# Mutating a helical minibinder against a SnoaL-like protein

The target was a SnoaL-like domain-containing protein, and the binding site spanned one face of a helix, the neighbouring strands and nearby loops.

Target sequence: MTTQTAQTGQTADLALPGADRPLPDAGLRAARERVVLGHAMAQATGDVDGVLAAFPRGVVYRVLPFEEQPLVRPDQIRGYLEEMARAFPDMEHGVSVVHHTADALILEGTVAGTQAADWRGIPSRGRRMEVPVAVFFHFDGDILVDETIYYDHATAARQLA

Starting minibinder, 83 residues: MDRKELEEVLKEYKEKFSKYLDDEQKEALEKLIKAAREAKDSKDKKKLIKAFRKFFEAIKDDNDEAIRILLYFVFDVMKIVKR

Backbone model:
């Protein structure tokens, strides 16, 4: 478990050694899917305790490029969920591809919504965005370690201007 | 109205699930499908979320294929219902 990849200073950006690690077998893939589904249901309902429960070692939520620091406290998670609900009350997520790697489950898809409040420096003009998103769920075995969301803020800002 | 799109999604996924569910799990799926229709007609998603949770609990331990299908199903249904 503590290979050259496991330390926090060695996030998922290890170069060549990551390429040699074995892919998860069917059982591990299913276990990770169960964790992601349970987490997704909690997030969809604003259930902060359920969101936190998906992270047995403590929540780590990265939202890039906008949030340079990870969200690691319950009040930060609550604030993030409330901000998104105010700004995009009709927010939609679509999943187009699920990838399994040695230590991540990755969702490719889209996020869309109609802006109802000022958001991340963008004044609300009631416009709709629809942008691609990738969500990396990083695992140690079947234990969810962090969630990293990459979205195209520049495209969102352009669509919402 | 997206009701036609919702019905097409529900039909597609019911067929995808059918190979992998026992009778009890099929009953839970039918309740989930009913809840999705009701949530689209109303603004109250509480029954839909409860039905997703109940179905997830019915399949989570030993039904890997259904778990995989459910991942996509949740996102496709919620996208339509939220509109």
């Amino acid at each position: 478990m503590t290979t050259q990849t496991a330390q926090t200073g060695q996030t998922a950006d290890l170069a060549l050694p990551g390429a040699d690690r074995p892919l998860p077998d069917a059982g591990l893939r299913a276990a990770r899917e169960r964790v992601v589904l349970g987490h997704a249901m909690a997030q969809a309902t604003g259930d902060v305790d359920g969101v936190l429960a998906a992270f047995p070692r403590g929540v780590v939520y990265r939202v890039l490029p906008f949030e340079e620091q990870p969200l690691v406290r319950p009040d930060q998670i609550r604030g993030y969920l409330e901000e998104m609900a105010r700004a995009f009350p009709d927010m939609e997520h679509g999943v187009s591809v699920v990838h399994h790697t040695a230590d991540a489950l990755i969702l490719e898809g889209t996020v869309a919504g109609t802006q109802a409040a000022d958001w991340r420096g963008i004044p609300s003009r009631g416009r709709r965005m629809e942008v691609p998103v990738a969500v990396f769920f990083h695992f140690d075995g079947d234990i969810l370690v962090d969630e990293t969301i990459y979205y195209d803020h520049a495209t969102a800002a352009r669509q919402l201007a | 109205m997206d009701r036609k799109e919702l019905e097409e999604v529900l039909k597609e996924y019911k067929e995808k699930f059918s190979k992998y569910l026992d009778d009890e799990q099929k009953e839970a799926l039918e309740k989930l499908i009913k809840a999705a229709r009701e949530a689209k007609d109303s603004k109250d998603k509480k029954k839909l979320i409860k039905a997703f949770r109940k179905f997830f609990e019915a399949i989570k331990d030993d039904n890997d294929e259904a778990i995989r299908i459910l991942l996509y199903f949740v996102f496709d249904v919620m996208k339509i219902v939220k509109r």

The binder faced this site with helices 3 and 4. Its F52, F56, L70 and L71 covered a nonpolar surface formed by target L37, M41 and V98, while polar residues met target E33, R34 and E92.

All structures and outcomes here were computed, and none was measured in a laboratory. Each mutant was made from, and compared with, the best design so far, called the template.

## R68T

Binder R68, on helix 4, formed a salt bridge with target E33. Our model suggested that R68T enhanced recognition of the target, and the mutant became the template. Threonine stayed against E33 and hydrogen-bonded to it. A compact polar side chain may have fitted here with less loss of freedom than a long, flexible arginine.

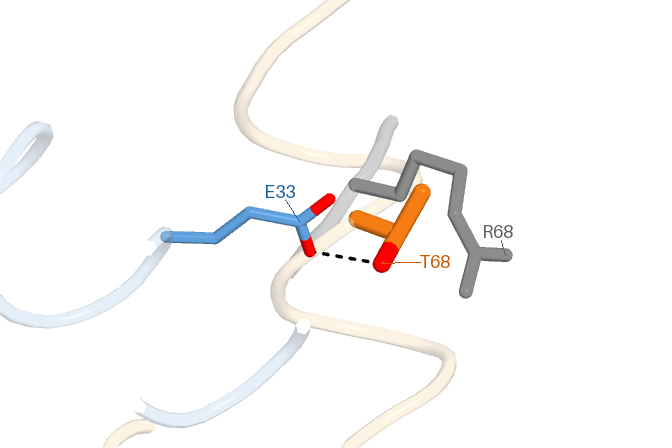
R68T beside target E33, with the old side chain in gray, the new one in orange and the target residue in blue. These views use one predicted model apiece and draw its polar contacts as dashes; the text goes by what most predictions agree on, which may be fewer bonds.

## R53V

On helix 3, binder R53 lay against target M41, hydrogen-bonded to T45 and formed a salt bridge with D47. The R53V mutant was predicted to be a worse binder than the template. Valine only grazed M41, and losing the polar bonds probably accounted for the decline.

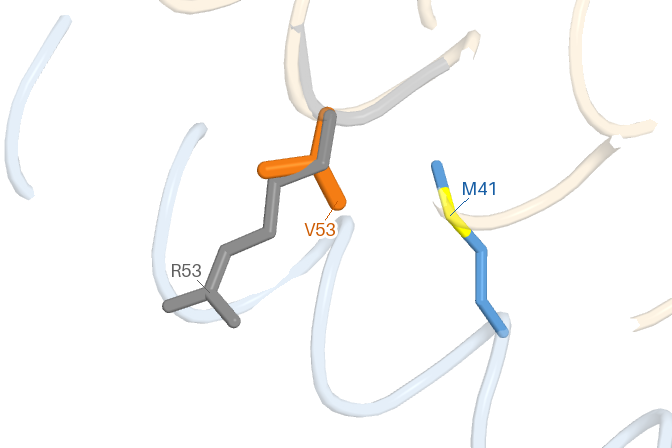
R53V near target M41, with the old binder overlaid on the new pose.

## K82R

Binder K82, at the end of helix 4, touched target E92 and hydrogen-bonded to the backbone of M91. With K82R present, the binder's modelled hold tightened, and the mutation was kept. Arginine gave up the backbone bond but stayed against E92 and formed a salt bridge with target E130. That pairing apparently outweighed the nearby positive charge of target R128.

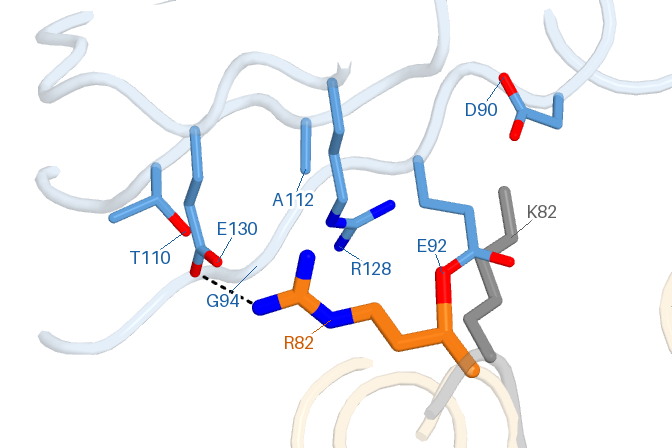
K82R among target D90, E92, G94, T110, A112, R128 and E130.

## T68E

Binder T68 rested against target E33 and hydrogen-bonded to it. The model indicated that T68E hindered recognition, so threonine stayed. Glutamate still touched E33, but placed one negative charge beside another. Repulsion was the likely cost, although contacts also changed elsewhere, including loss of the salt bridge from binder K45 to target E92.

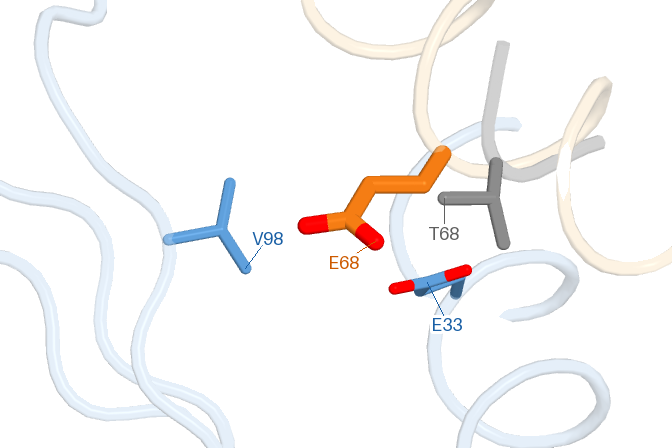
T68E with target E33 and V98.

## K45I

Binder K45, on helix 3, paired with the negative charge of target E92. The K45I mutant was computed to bind less well than the template. Isoleucine merely brushed target T45, and binder R82 lost its salt bridge to target E130. Position 45 seemed to need a positive charge to engage this acidic region.

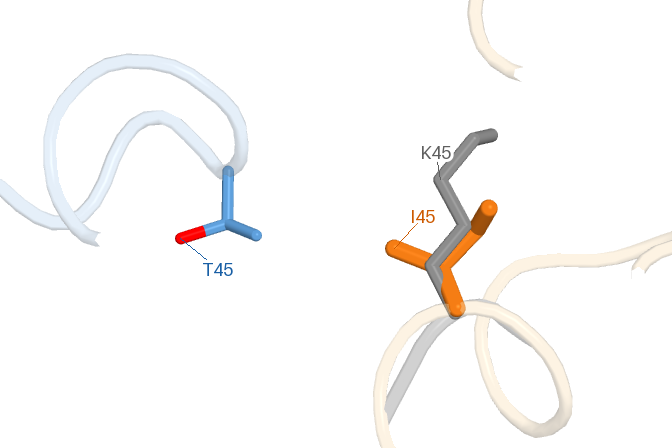
K45I near target T45, with the old binder superimposed on the new pose.

## L71I

On helix 4, binder L71 nestled against target E33, L37 and V98. With L71I in place, the predicted hold loosened, and leucine was retained. Isoleucine no longer reached V98, and binder T68 lost its close packing against E33. The two isomers are similarly hydrophobic, so the likely issue was shape: isoleucine branches nearer the backbone.

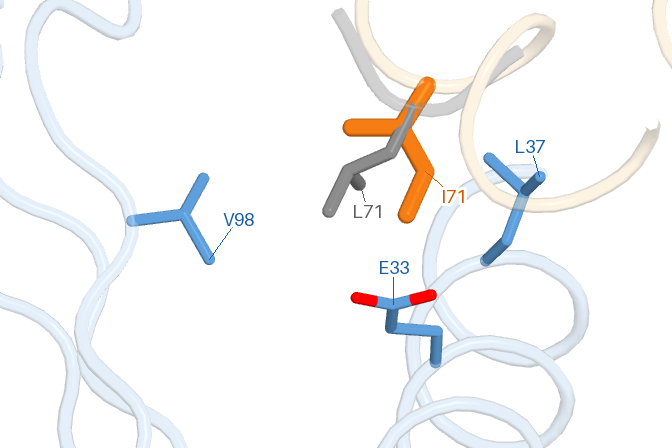
L71I with target E33, L37 and V98.

## F52Y

Binder F52, on helix 3, made only glancing contact with target M41 in the template. Our model suggested that F52Y impaired recognition, and it was not carried forward. Tyrosine actually lay more fully against M41, so the contacts did not explain the result.

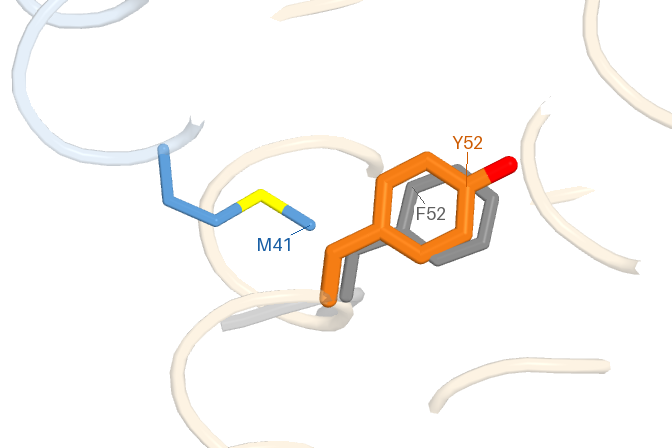
F52Y beside target M41.

## F75Y

Binder F75, on helix 4, rested on V95 in a target strand. The F75Y mutant was a poorer predicted binder than the template. Tyrosine kept that contact and also touched target S96, but gained no hydrogen bond. Its hydroxyl may have been partly removed from water without a partner to compensate.

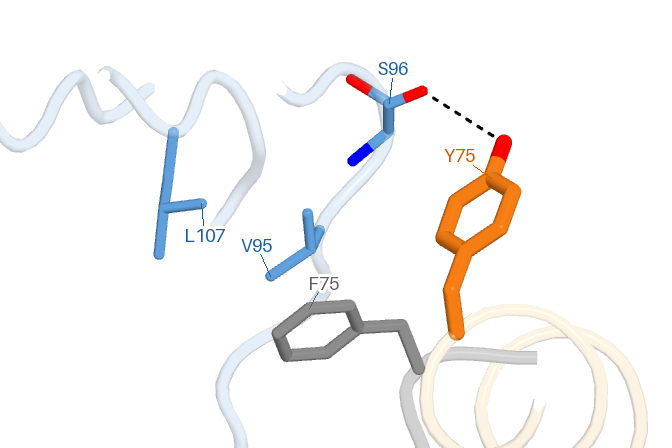
F75Y with target V95, S96 and L107.

## R53E

In this template, binder R53 contacted target M41 and A42 while bonding to T45 and D47. With R53E present, the modelled hold loosened greatly, so arginine stayed. Glutamate found no stable contact, the binder shifted on the target, and binder K45 lost its salt bridge. Reversing the charge probably turned attraction to target D47 into repulsion.

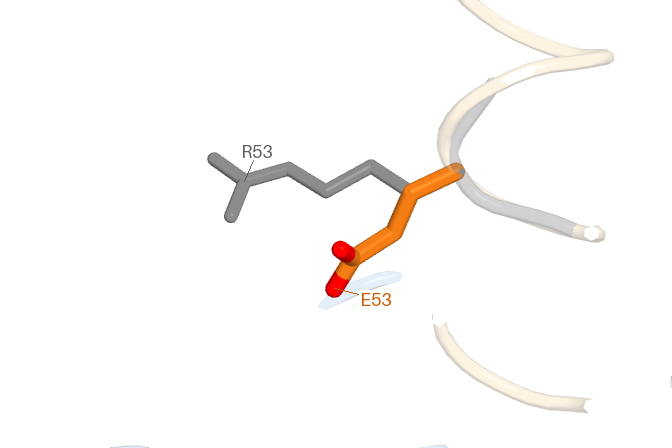
R53E with the old binder overlaid on the new pose and no target residue near enough to draw.

## R53P

Proline next replaced binder R53, the partner of target T45 and D47. The model suggested that R53P severely hindered recognition, and the template was unchanged. Only contact with target M41 survived. Besides removing the polar bonds, proline may have strained helix 3, since it lacks the backbone amide hydrogen used in helical bonding.

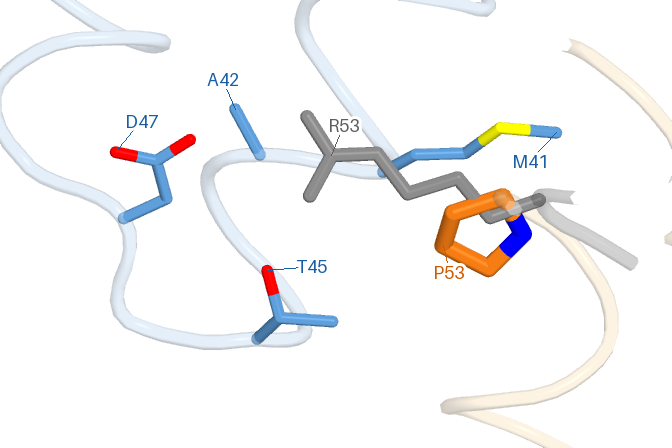
R53P with target M41, A42, T45 and D47.

## I67D

Binder I67, on helix 4, leaned against target E33 and R34. The I67D mutant was predicted to be a far worse binder than the template. Aspartate touched target A30 and formed a salt bridge with R34, but the pose moved and helix 3 contacts were rearranged. Long charged side chains also have nonpolar stems, and covering these may have mattered more than pairing charges.

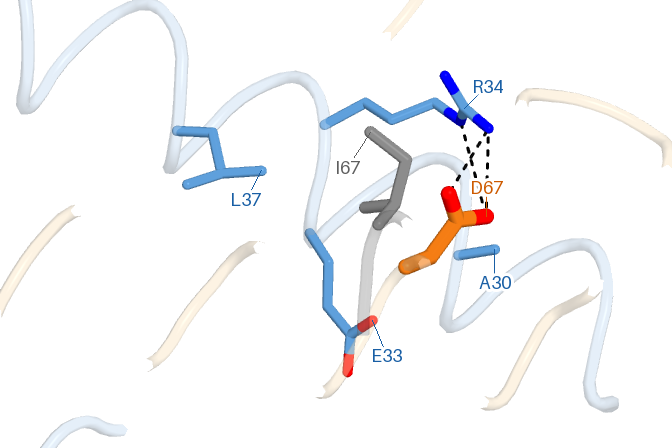
I67D among target A30, E33, R34 and L37.

## I67L

Leucine was then substituted for binder I67, which spanned target E33 and R34. With I67L in place, the computed hold weakened sharply, and isoleucine remained. Leucine touched only R34, while binder T68 lost its packing against E33 and binder K45 its salt bridge. Together with I67D, this suggested that the site needed the particular shape of isoleucine as well as its nonpolar character.

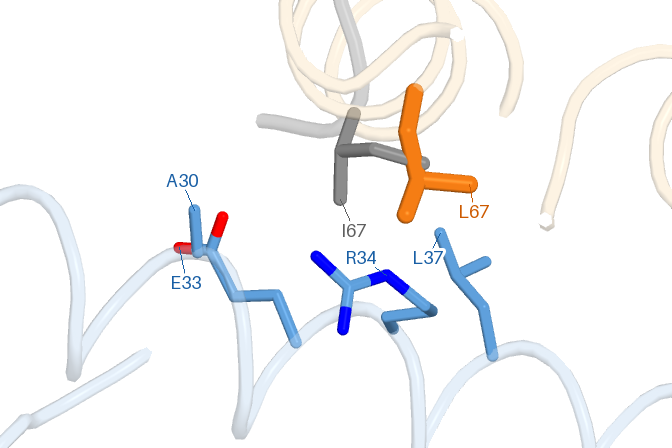
I67L among target A30, E33, R34 and L37.

## R53N

Binder R53 stretched past target M41 and A42 to reach T45 and D47. Our model indicated that R53N greatly impaired recognition, and it was set aside. Asparagine contacted only M41. Although capable of hydrogen bonding, it was presumably too short to reach arginine's partners, and it offered D47 no positive charge.

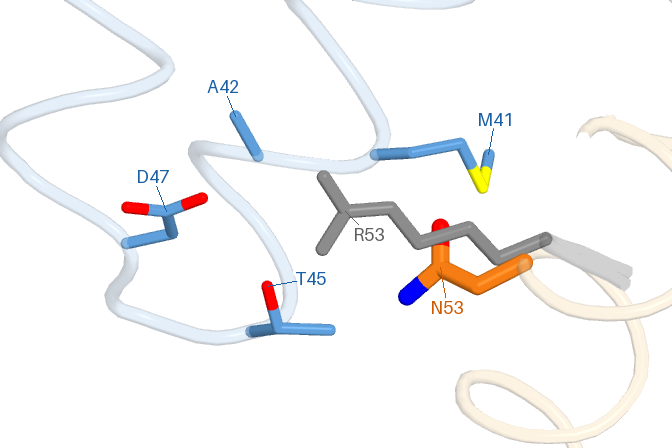
R53N with target M41, A42, T45 and D47.

## K45R

Binder K45 lay alongside target E92 in a salt bridge. The K45R mutant was a better predicted binder than the template and replaced it. Arginine preserved the bridge, while neighbouring binder K46 gained a hydrogen bond to the backbone of target P89. The broader charged group may have settled this part of helix 3 against the target loop.

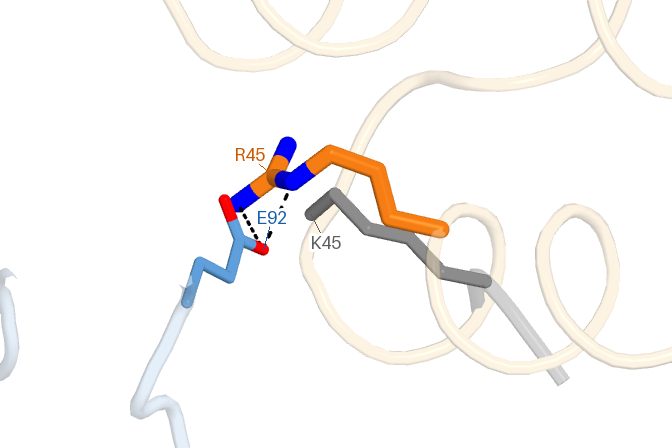
K45R beside target E92.

## S42T

Binder S42, on helix 3, lightly brushed target D90 and E92. With S42T present, the predicted hold slackened, so serine was kept. Threonine made no consistent target contact, and the bond from binder K46 to target P89 disappeared. The added methyl group may have disturbed the local geometry, an indirect effect at the rim of the interface.

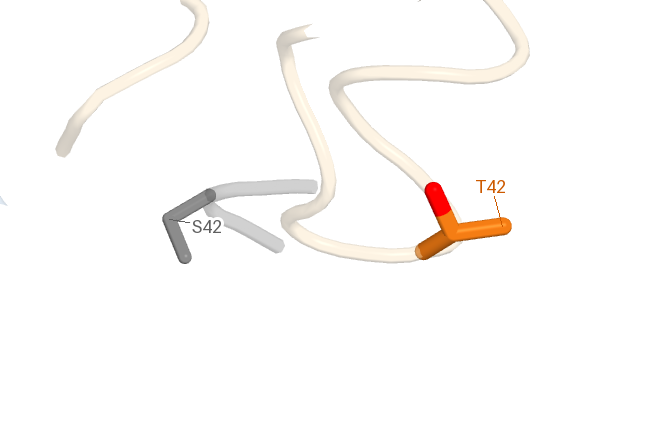
S42T with the old binder superimposed on the new pose and no target residue close enough to show.

## R53E on the template carrying K45R

Binder R53 still touched target M41 and A42 and bonded to T45 and D47. The model suggested that R53E strongly hindered recognition here too, and the template stood. Glutamate only skimmed M41 and T45, and binder F56 lost contact with M41. The gain from K45R apparently could not offset an acidic residue near D47.

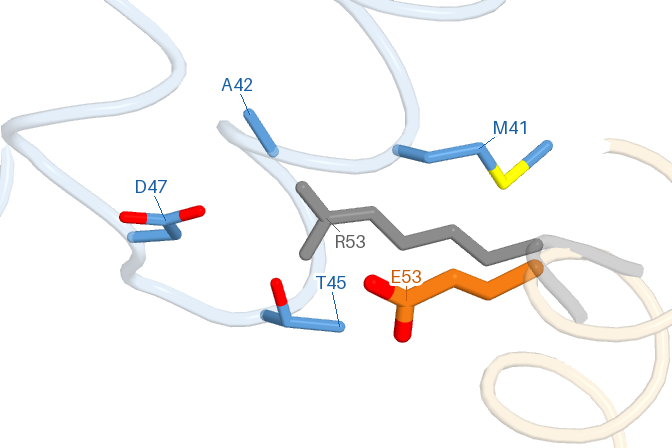
R53E with target M41, A42, T45 and D47.

## T68N

Binder T68 both hydrogen-bonded to target E33 and fitted closely against it. The T68N mutant was computed to bind far less well than the template. Asparagine kept the hydrogen bond but lost the close fit, while binder K46 and F75 parted from target P89 and V98, respectively. Threonine's advantage therefore seemed to depend on its compact, branched shape as well as its hydroxyl.

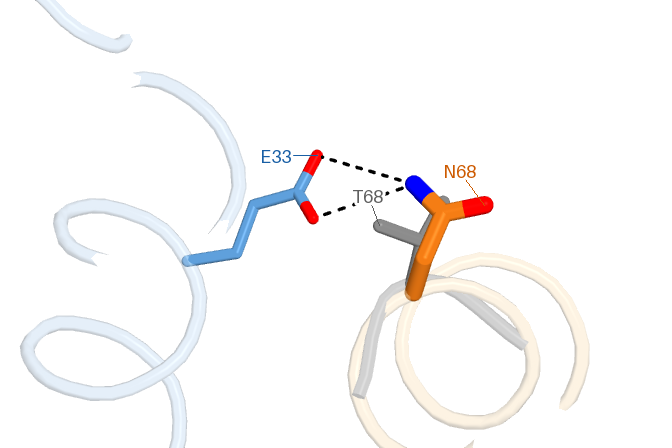
T68N beside target E33.

## F75I

Binder F75 now lay across target V95 and V98. With F75I in place, the modelled hold tightened, and the mutation was adopted. Isoleucine touched only V95, so the contacts alone did not explain the gain. Given the result with tyrosine, a smaller nonpolar side chain may have sat more comfortably against the strand than an aromatic ring.

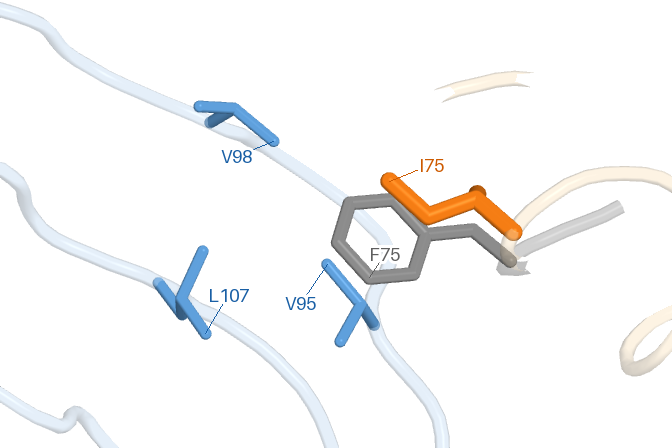
F75I with target V95, V98 and L107.

## K45R/R68T/F75I/K82R

The best design overall had this sequence: MDRKELEEVLKEYKEKFSKYLDDEQKEALEKLIKAAREAKDSKDRKKLIKAFRKFFEAIKDDNDEAITILLYFVIDVMKIVRR

It carried K45R/R68T/F75I/K82R and was predicted to bind far better than the starting design, with a confidently modelled interface. In this complex, binder R82 formed its salt bridge with target E92 rather than E130.

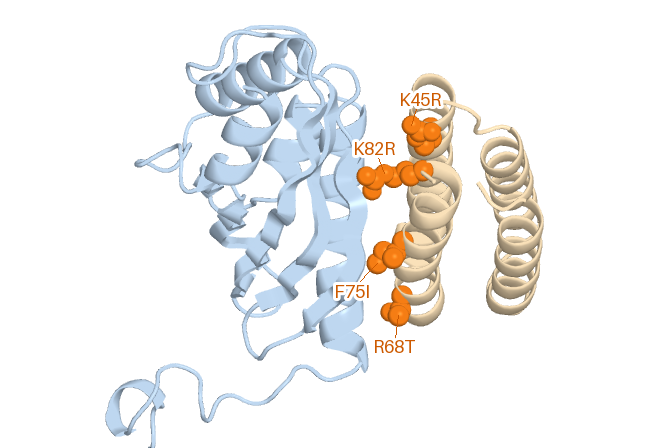
The whole final complex, with the target in pale blue, the binder in pale orange and side chains that differ from the start as orange spheres.

## What this target wants from a binder

The predictions favored a closely fitted nonpolar centre. Binder F52, F56 and L70 covered the target helix around L37 and M41, while L71, Y72 and I75 met the strand at V95 and V98. Isoleucine was preferred at binder positions 67 and 75, leucine at 71 and phenylalanine at 52. Positions 56, 70 and 72 were never varied.

Around that centre, the predictions favored arginine at binder position 53, reaching target T45 and D47, and at 45 and 82, beside target E92. Threonine at 68 best suited target E33, and serine was preferred to threonine at 42. Binder K46 bonded to target P89, and binder K60 and D64 to target R34, though alternatives there went untested.

The largest predicted losses came from replacing binder R53 with glutamate, proline or asparagine, I67 with aspartate or leucine, and T68 with asparagine. More generally, the predictions argued against acidic side chains facing target E33 or D47, removing the positive charge at binder position 45, adding a ring hydroxyl at 52 or 75, and treating leucine and isoleucine as interchangeable.